Changing the interface of an antibody Fv against 4a-hydroxytetrahydrobiopterin dehydratase

The target, 4a-hydroxytetrahydrobiopterin dehydratase from Spirochaetota: MKENNLSTKTCKPCEGTEKPLGKIEVTNFFNSLEGWVLTNEETLLYREYKMKNFMEAIDFINMIAKIAEEQGHHPDLHLINYKFLKIELSTHTIGGLSQNDFIMAAKINEIL

The starting Fv: VH: QVQLQQSGPDVVRPGVSVKISCKGSGYTFTDYLMHWVKQSHAKSLEWIGVIDTDDGKTKYNQKFKGKAAITVDKSSSTAYLELARLTSEDSAIYYCASRKLFSAMQYWGQGTSVTVSS VL: DIVLTQSPATLSVTPGDSVSLSCRASQTILFMVHWYQQKSHESPRLLIKYADIRESGIPSRFSGSGSGTDFTLSINSVETEDFGMYFCQQSYGKSWTFGAGTKLELK

Backbone model:
Amino acid sequence: MKENNLSTKTCKPCEGTEKPLGKIEVTNFFNSLEGWVLTNEETLLYREYKMKNFMEAIDFINMIAKIAEEQGHHPDLHLINYKFLKIELSTHTIGGLSQNDFIMAAKINEIL
Amino acid sequence: QVQLQQSGPDVVRPGVSVKISCKGSGYTFTDYLMHWVKQSHAKSLEWIGVIDTDDGKTKYNQKFKGKAAITVDKSSSTAYLELARLTSEDSAIYYCASRKLFSAMQYWGQGTSVTVSS
Amino acid sequence: DIVLTQSPATLSVTPGDSVSLSCRASQTILFMVHWYQQKSHESPRLLIKYADIRESGIPSRFSGSGSGTDFTLSINSVETEDFGMYFCQQSYGKSWTFGAGTKLELK
Repeated sequence: MKENNLSTKTCKPCEGTEKPLGKIEVTNFFNSLEGWVLTNEETLLYREYKMKNFMEAIDFINMIAKIAEEQGHHPDLHLINYKFLKIELSTHTIGGLSQNDFIMAAKINEIL
Repeated sequence: QVQLQQSGPDVVRPGVSVKISCKGSGYTFTDYLMHWVKQSHAKSLEWIGVIDTDDGKTKYNQKFKGKAAITVDKSSSTAYLELARLTSEDSAIYYCASRKLFSAMQYWGQGTSVTVSS
Repeated sequence: DIVLTQSPATLSVTPGDSVSLSCRASQTILFMVHWYQQKSHESPRLLIKYADIRESGIPSRFSGSGSGTDFTLSINSVETEDFGMYFCQQSYGKSWTFGAGTKLELK
């Protein structure tokens, strides 16, 4: 199995003619990714965190925001019941997953 | 007022062990992670490891696995660093330092000098 | 392990000078770098976290910048109380590491 260093890669702007990653590519990237769930017929990645309290969740959101702004690729962030954070990644312009989604997921994993 | 108070200096023979204490006060001890850092004579800093004071889980610098053991006593708000099978290379100042999960090491103890002499 | 290279090793200045201290990582660490000051006979003191966030109570003359592999601590108008050692530290890797430090001293 070829090792992926996803967290060291840089997100690239998505051109309007790109297609979603194929099943083999998704499987390879996903297998190197800890803690995330693949759903919606391989069009969405998500991960859920139970934080200690509200401010810990906000601090985590702010660190995710720094990465997202630097990379130009932004997750959906759902903070519910003050300390439960769900992070969702997809690439709307192509209707599915791109390498950027996996790069962002890997970078988010390194924040902890 | 936050304070990390470390135990006093130790002078020990090679081959024995030493246990350093770090008592936290002025904050909620279990809300913070506790780190240990070594500062050798050349003033270089080395990270030893960290303990989550709430659940006791640890992570170590690979260099210190088998040398260092980090523990915590929640009831006394005290963390411990035990150093085993000491050699002259272990002579250093050892710091405890606490942080919140998404922060850097914001509070530091005064340091504990360990001298290993024959 | 991720190596942090600090330069210069020693920086001799007059109070009022503005200075920049460099920290270079052997691989990307995103923005996961922190800066500490250590004066003679004292414990380290956190100045800047996550490349550019000043810790509460730190004077505004201290600032941080950088991302990826190259990071800078800037001191605008050095004061006499600023002399001492400055260390960068990364929290990206499995093992956290420190730079060897920059000594800021009176010219």

The site includes helical residues Ser7, Thr8, Glu56, Asp59, Phe60, Met63, Lys66, Ile67, Glu70, Lys107 and Glu110, plus loop residues Met51, Lys52, Asn53, Ile111 and Leu112. Antibody residues are marked HC (heavy chain) or LC (light chain), and unmarked residues belong to the target. Numbering runs sequentially along each chain. All structures and outcomes here are model predictions, not experimental results.

1. If HC D31Y/F102G is made, the Fv is predicted to bind far worse. In the parent sequence (the best design so far), HC Phe102 in CDR-H3 lies against Met51, Glu56, Asp59, Phe60, Met63, Ile111 and Leu112, while HC Asp31 in CDR-H1 only grazes Lys52. The mutant cannot be placed reliably. Losing the ring is the likelier cause, though the changes are not separated.

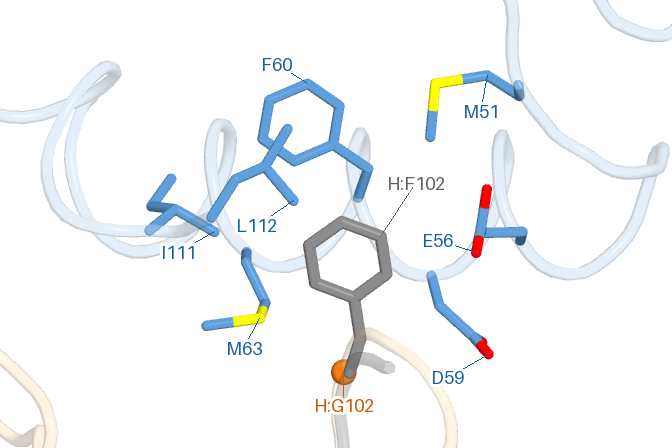
HC F102G beside Met51, Phe60, Met63 and Ile111, with the old side chain gray, the new residue orange and the target's residues blue. Throughout, dashed lines are the polar contacts of just the one model drawn; the discussion ignores those that don't recur across predictions.

2. Think of LC F31S/Y50G as a large downgrade to predicted binding. LC Phe31 in CDR-L1 rests on Lys66 and Ile67, and LC Tyr50 in CDR-L2 covers Met63. With both rings gone, no dependable complex emerges, presumably because serine and glycine are too small to cover this helix face.

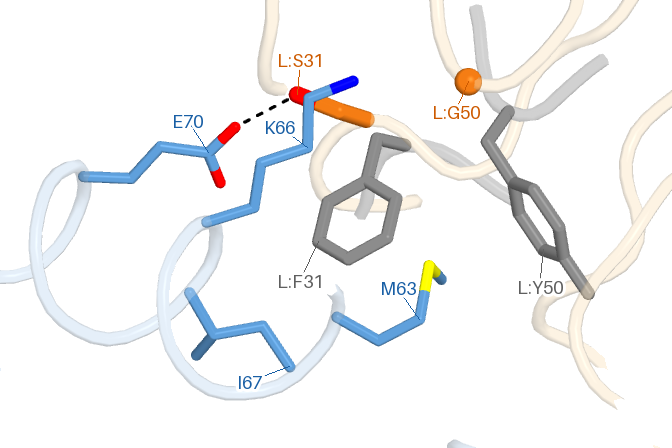
LC F31S/Y50G with target Met63, Lys66, Ile67 and Glu70.

3. As a result of HC L101N/F102L, computed affinity decreases. HC Leu101 normally leans on Glu56, next to the broad patch under HC Phe102. The mutant's contacts are uncertain. Leucine stays hydrophobic but may fit that patch less well than a flat ring, and the polar asparagine could also contribute.

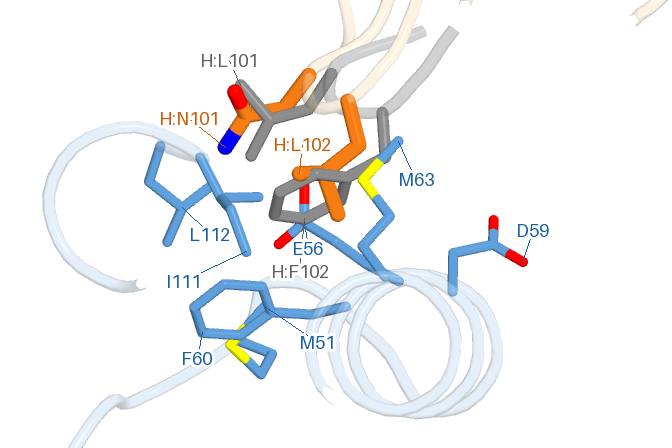
HC L101N/F102L near target Glu56, Asp59 and Phe60.

4. Under HC F102S/LC Y92H, modelled affinity moves sharply downward. Besides removing the CDR-H3 ring, this replaces LC Tyr92 in CDR-L3, which hydrogen-bonds to Ser7 and lies against Glu110. Separate parts of the interface change together and the resulting geometry is unreliable, so the loss cannot be apportioned.

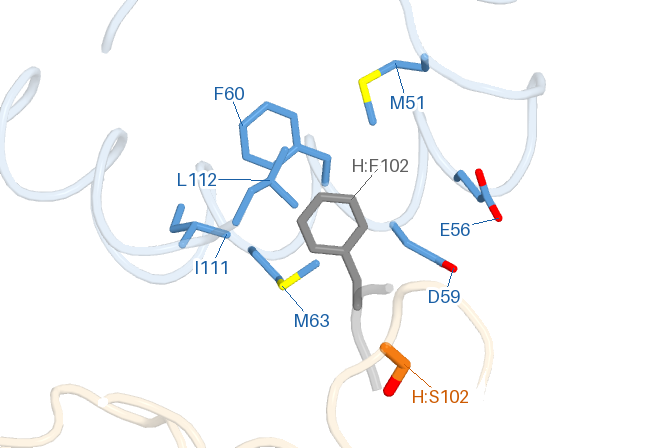
HC F102S among target Met51, Phe60, Met63 and Leu112.

5. Predicted binding, given HC F102W/LC F31I, drops steeply. Tryptophan may be too bulky for the patch around Phe60, or branched isoleucine may cover Lys66 and Ile67 poorly. Without a trustworthy structure, this mutant does not show how tryptophan would fare alone.

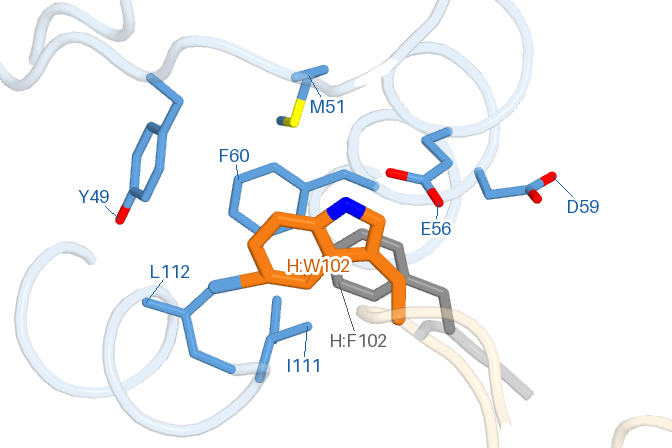
HC F102W with target Tyr49, Met51, Phe60 and Ile111.

6. HC F102A/LC Y50L appears to impair modelled binding severely. Alanine offers only a methyl group where HC Phe102 reaches from Met51 to Leu112, and leucine replaces the ring over Met63. Lost packing is a reasonable inference, although the mutant has no well-defined placement.

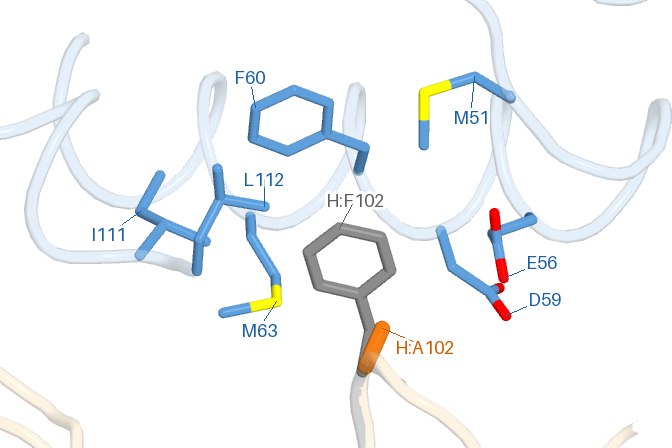
HC F102A laid onto the parent's pose, near target Met51, Phe60 and Met63.

7. If HC F102Y is made, the Fv is expected to bind about equally well. Tyrosine keeps the phenylalanine's contacts except Met63, and its backbone hydrogen-bonds to that of Leu112. LC Tyr50 also gains a hydrogen bond to the Leu112 backbone. The hydroxyl seems tolerated, but the new bonds bring no clear benefit, and the starting Fv remains the parent sequence.

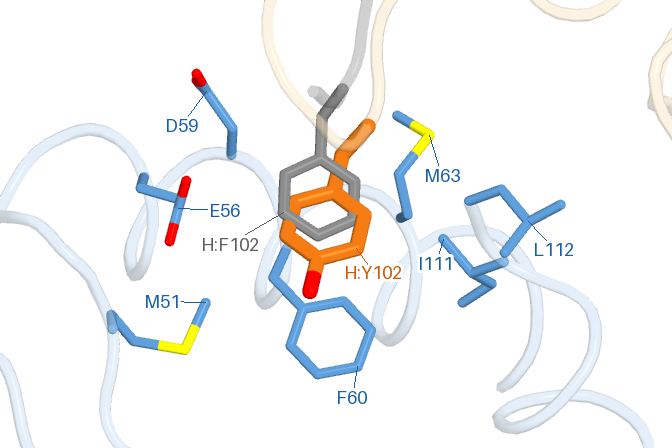
HC F102Y beside target Phe60, Met63, Ile111 and Leu112.

8. Think of LC F31V as a downgrade to predicted binding. This single change removes the ring from Lys66 and Ile67 and leaves the complex poorly defined. Valine is hydrophobic too, so the position probably needs reach and a flat face against the isoleucine and the lysine's hydrocarbon stem.

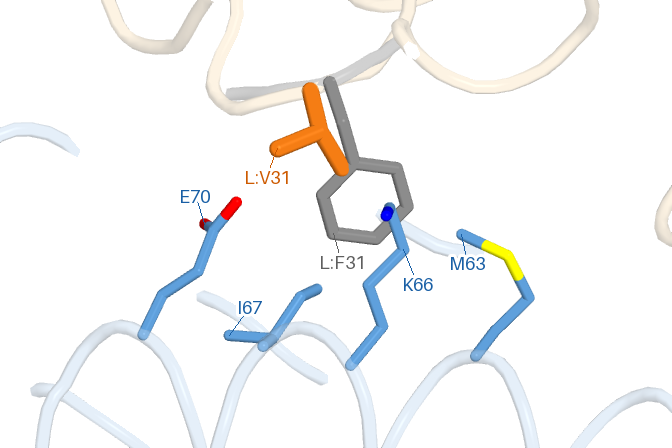
LC F31V facing target Met63, Lys66, Ile67 and Glu70.

9. As a result of HC D31N/LC T28V, predicted affinity increases. HC Asn31 brushes Asn53 where the aspartate brushes Lys52, and LC Val28 in CDR-L1 sits on Thr8 just as the threonine does. These contacts do not explain the gain, though replacing a hydroxyl with a methyl may make burial against Thr8 cheaper. Both changes enter the parent sequence.

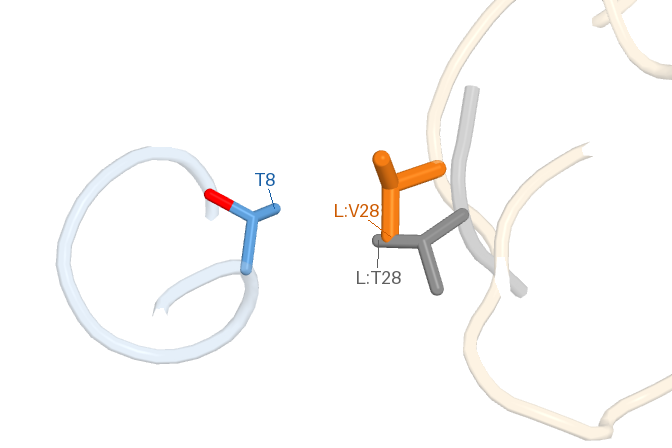
LC T28V next to target Thr8.

10. Under HC F102Y/LC M32L, computed affinity moves upward. HC Tyr102 trades Met63 for Ile111 and makes the backbone hydrogen bond with Leu112. In CDR-L1, LC Leu32 meets Glu110 where the methionine meets Ile111. LC Phe31 now reaches Ile111, and HC Lys100 gains a salt bridge to Asp59. Since the tyrosine alone is neutral in mutant 7, the leucine or the combination may be responsible. Both are carried forward.

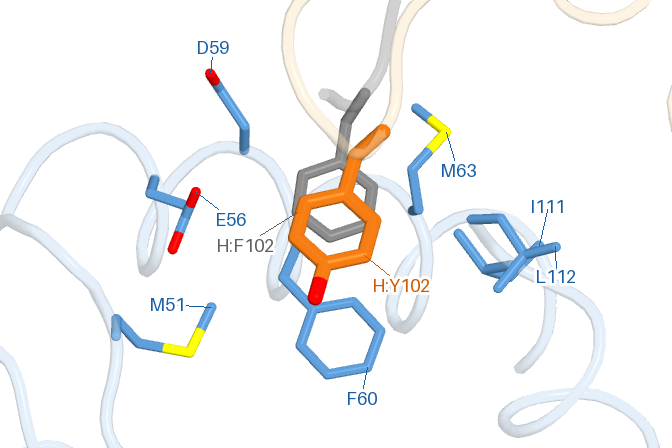
HC F102Y with target Asp59, Met63, Ile111 and Leu112.

11. Modelled binding, given LC F31Y/I53L, drops a long way. LC Tyr31 keeps Lys66 and Ile67 and hydrogen-bonds to the Met63 backbone, but loses the phenylalanine's contacts with Glu70 and Ile111. LC residue 53 in CDR-L2 only skims Met63 either way. Accommodating the hydroxyl may pull the ring out of position, though that change is not tested alone.

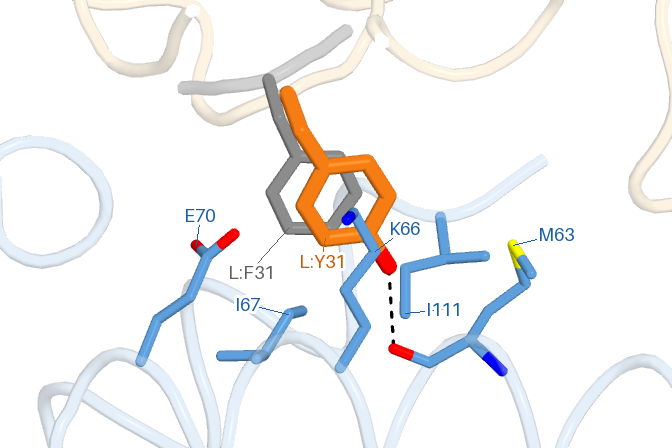
LC F31Y among target Met63, Lys66, Ile67, Glu70 and Ile111.

12. HC N31D appears to have little effect on predicted binding. Either residue makes only glancing contact with Lys52 and Asn53, and the HC Lys100 salt bridge to Asp59 disappears at no evident cost. This reversal points to LC Val28 as the likelier source of the gain in mutant 9. The parent sequence keeps HC Asn31.

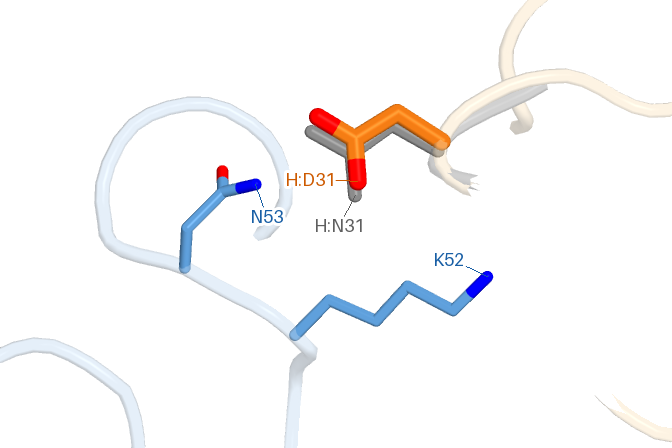
HC N31D beside target Lys52 and Asn53.

13. If HC Y102K/S103W is made, the Fv is predicted to bind much worse. A flexible, charged chain replaces the ring against Met51, Phe60 and Ile111, and a bulky indole replaces HC Ser103, which scarcely reaches Leu112. No reliable arrangement is found. Lost ring packing and crowding are both plausible causes.

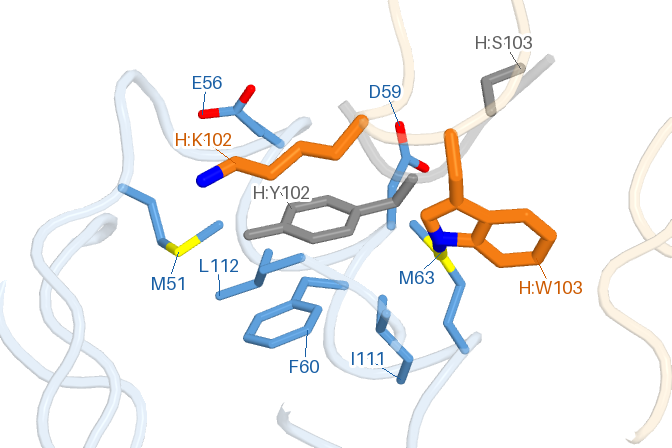
HC Y102K/S103W near target Glu56, Asp59, Phe60 and Leu112.

14. Think of LC D52E/Y92Q as a major downgrade to computed binding. LC Asp52 in CDR-L2 forms a salt bridge with Lys66, and glutamate keeps the charge but lengthens the reach. Glutamine lacks the ring that LC Tyr92 lays on Glu110 while bonding to Ser7. The new contacts are unresolved, and either change could be responsible.

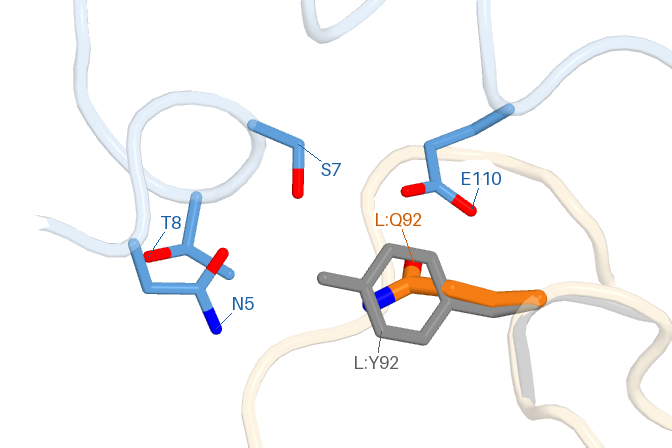
LC Y92Q laid onto the parent's pose, with target Asn5, Ser7, Thr8 and Glu110.

15. As a result of LC L30M, predicted affinity increases. LC Leu30 in CDR-L1 lies against Lys107 and Glu110, and methionine keeps both while also reaching Ile67. Its longer, unbranched chain probably fills the space between the helices better. This change joins the parent sequence.

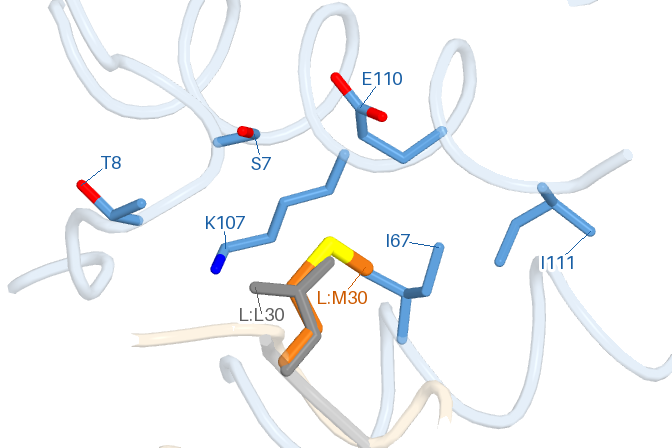
LC L30M among target Ile67, Lys107 and Glu110.

16. Under LC F31L/S91D, modelled affinity moves far downward. Leucine replaces the ring on Lys66, Ile67 and Ile111, and aspartate puts a negative charge where LC Ser91 in CDR-L3 just reaches Glu110. Poorer packing and charge repulsion could both contribute, but the mutant's placement is too uncertain to tell.

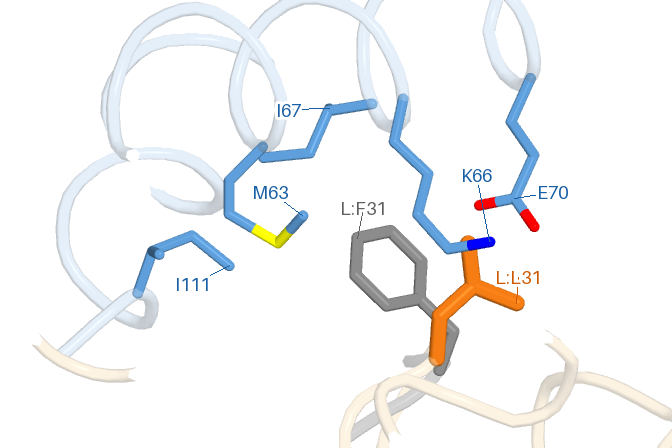
LC F31L laid onto the parent's pose, beside target Lys66, Ile67 and Ile111.

17. Predicted binding, given HC N31D on the updated parent sequence, stays roughly level. The position again hardly engages Lys52 and Asn53. HC Asp52 in CDR-H2 loses its salt bridge to target Lys52, and HC Leu101 leaves Glu56, suggesting that neither contact is decisive. The change is not kept.

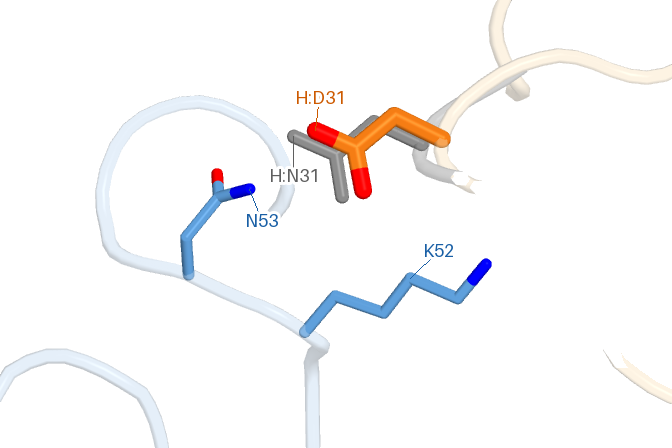
HC N31D with target Lys52 and Asn53.

18. HC Y102R/LC V28T appears to impair computed binding greatly. Arginine retains Phe60, Ile111 and Leu112, including the backbone hydrogen bond, and adds Met63, but loses Met51, Glu56 and Asp59. Its charge therefore finds neither nearby acid. HC Thr30, HC Asp52 and HC Asp54 all lose hold of Lys52, while LC Thr28 still meets Thr8. The arginine may shift the heavy chain, though giving up the valine could also cost something.

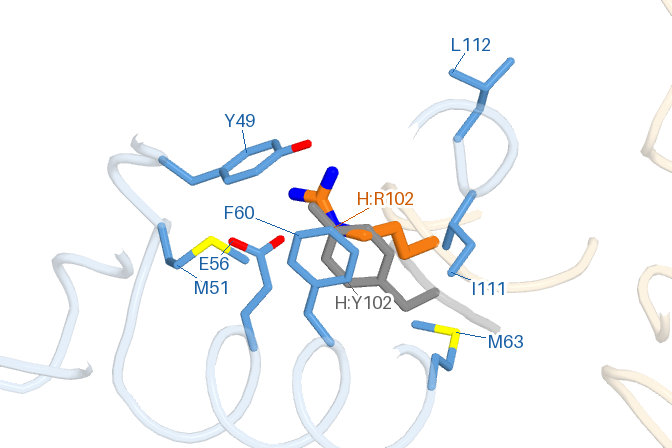
HC Y102R among target Met51, Glu56, Phe60, Met63 and Leu112.

The best design overall is mutant 15: VH: QVQLQQSGPDVVRPGVSVKISCKGSGYTFTNYLMHWVKQSHAKSLEWIGVIDTDDGKTKYNQKFKGKAAITVDKSSSTAYLELARLTSEDSAIYYCASRKLYSAMQYWGQGTSVTVSS VL: DIVLTQSPATLSVTPGDSVSLSCRASQVIMFLVHWYQQKSHESPRLLIKYADIRESGIPSRFSGSGSGTDFTLSINSVETEDFGMYFCQQSYGKSWTFGAGTKLELK

It carries HC D31N/F102Y and LC T28V/L30M/M32L, and is predicted to bind far better than the starting Fv, with a confidently modelled interface.

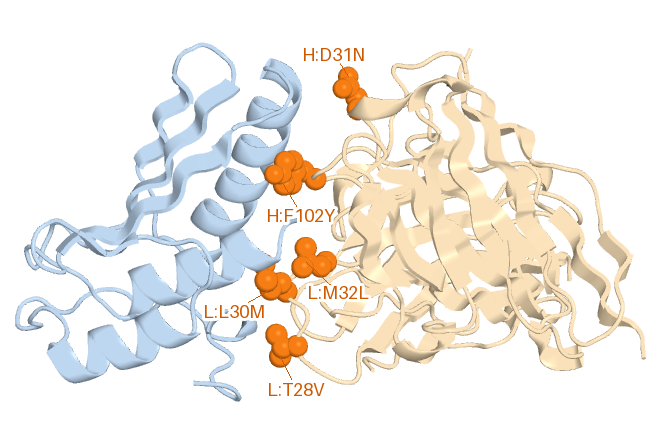
The final complex, with the target pale blue, the Fv pale orange and the side chains that differ from the start as orange spheres.

For this target, the predictions favor an interface built around aromatic rings in CDR-H3 and CDR-L1. HC position 102 suits phenylalanine or tyrosine against Met51, Phe60, Ile111 and Leu112. Small, aliphatic, larger and positively charged replacements all fare worse, although each comes with a second change. LC position 31 favors phenylalanine over Lys66 and Ile67: valine alone is worse, as are the paired changes containing serine, isoleucine, leucine or tyrosine.

Around those rings, the predicted gains come with modest hydrophobic changes in CDR-L1. The clearest is LC Met30 reaching Ile67, with less direct support for LC Val28 on Thr8 and LC Leu32 on Glu110. HC position 31 accepts asparagine or aspartate.

The predictions also favor keeping LC Tyr50 on Met63, LC Asp52 paired with Lys66 and LC Tyr92 at Ser7 and Glu110, though none is changed alone. They argue against giving up ring packing for an extra hydrogen bond or for a charge that merely looks complementary.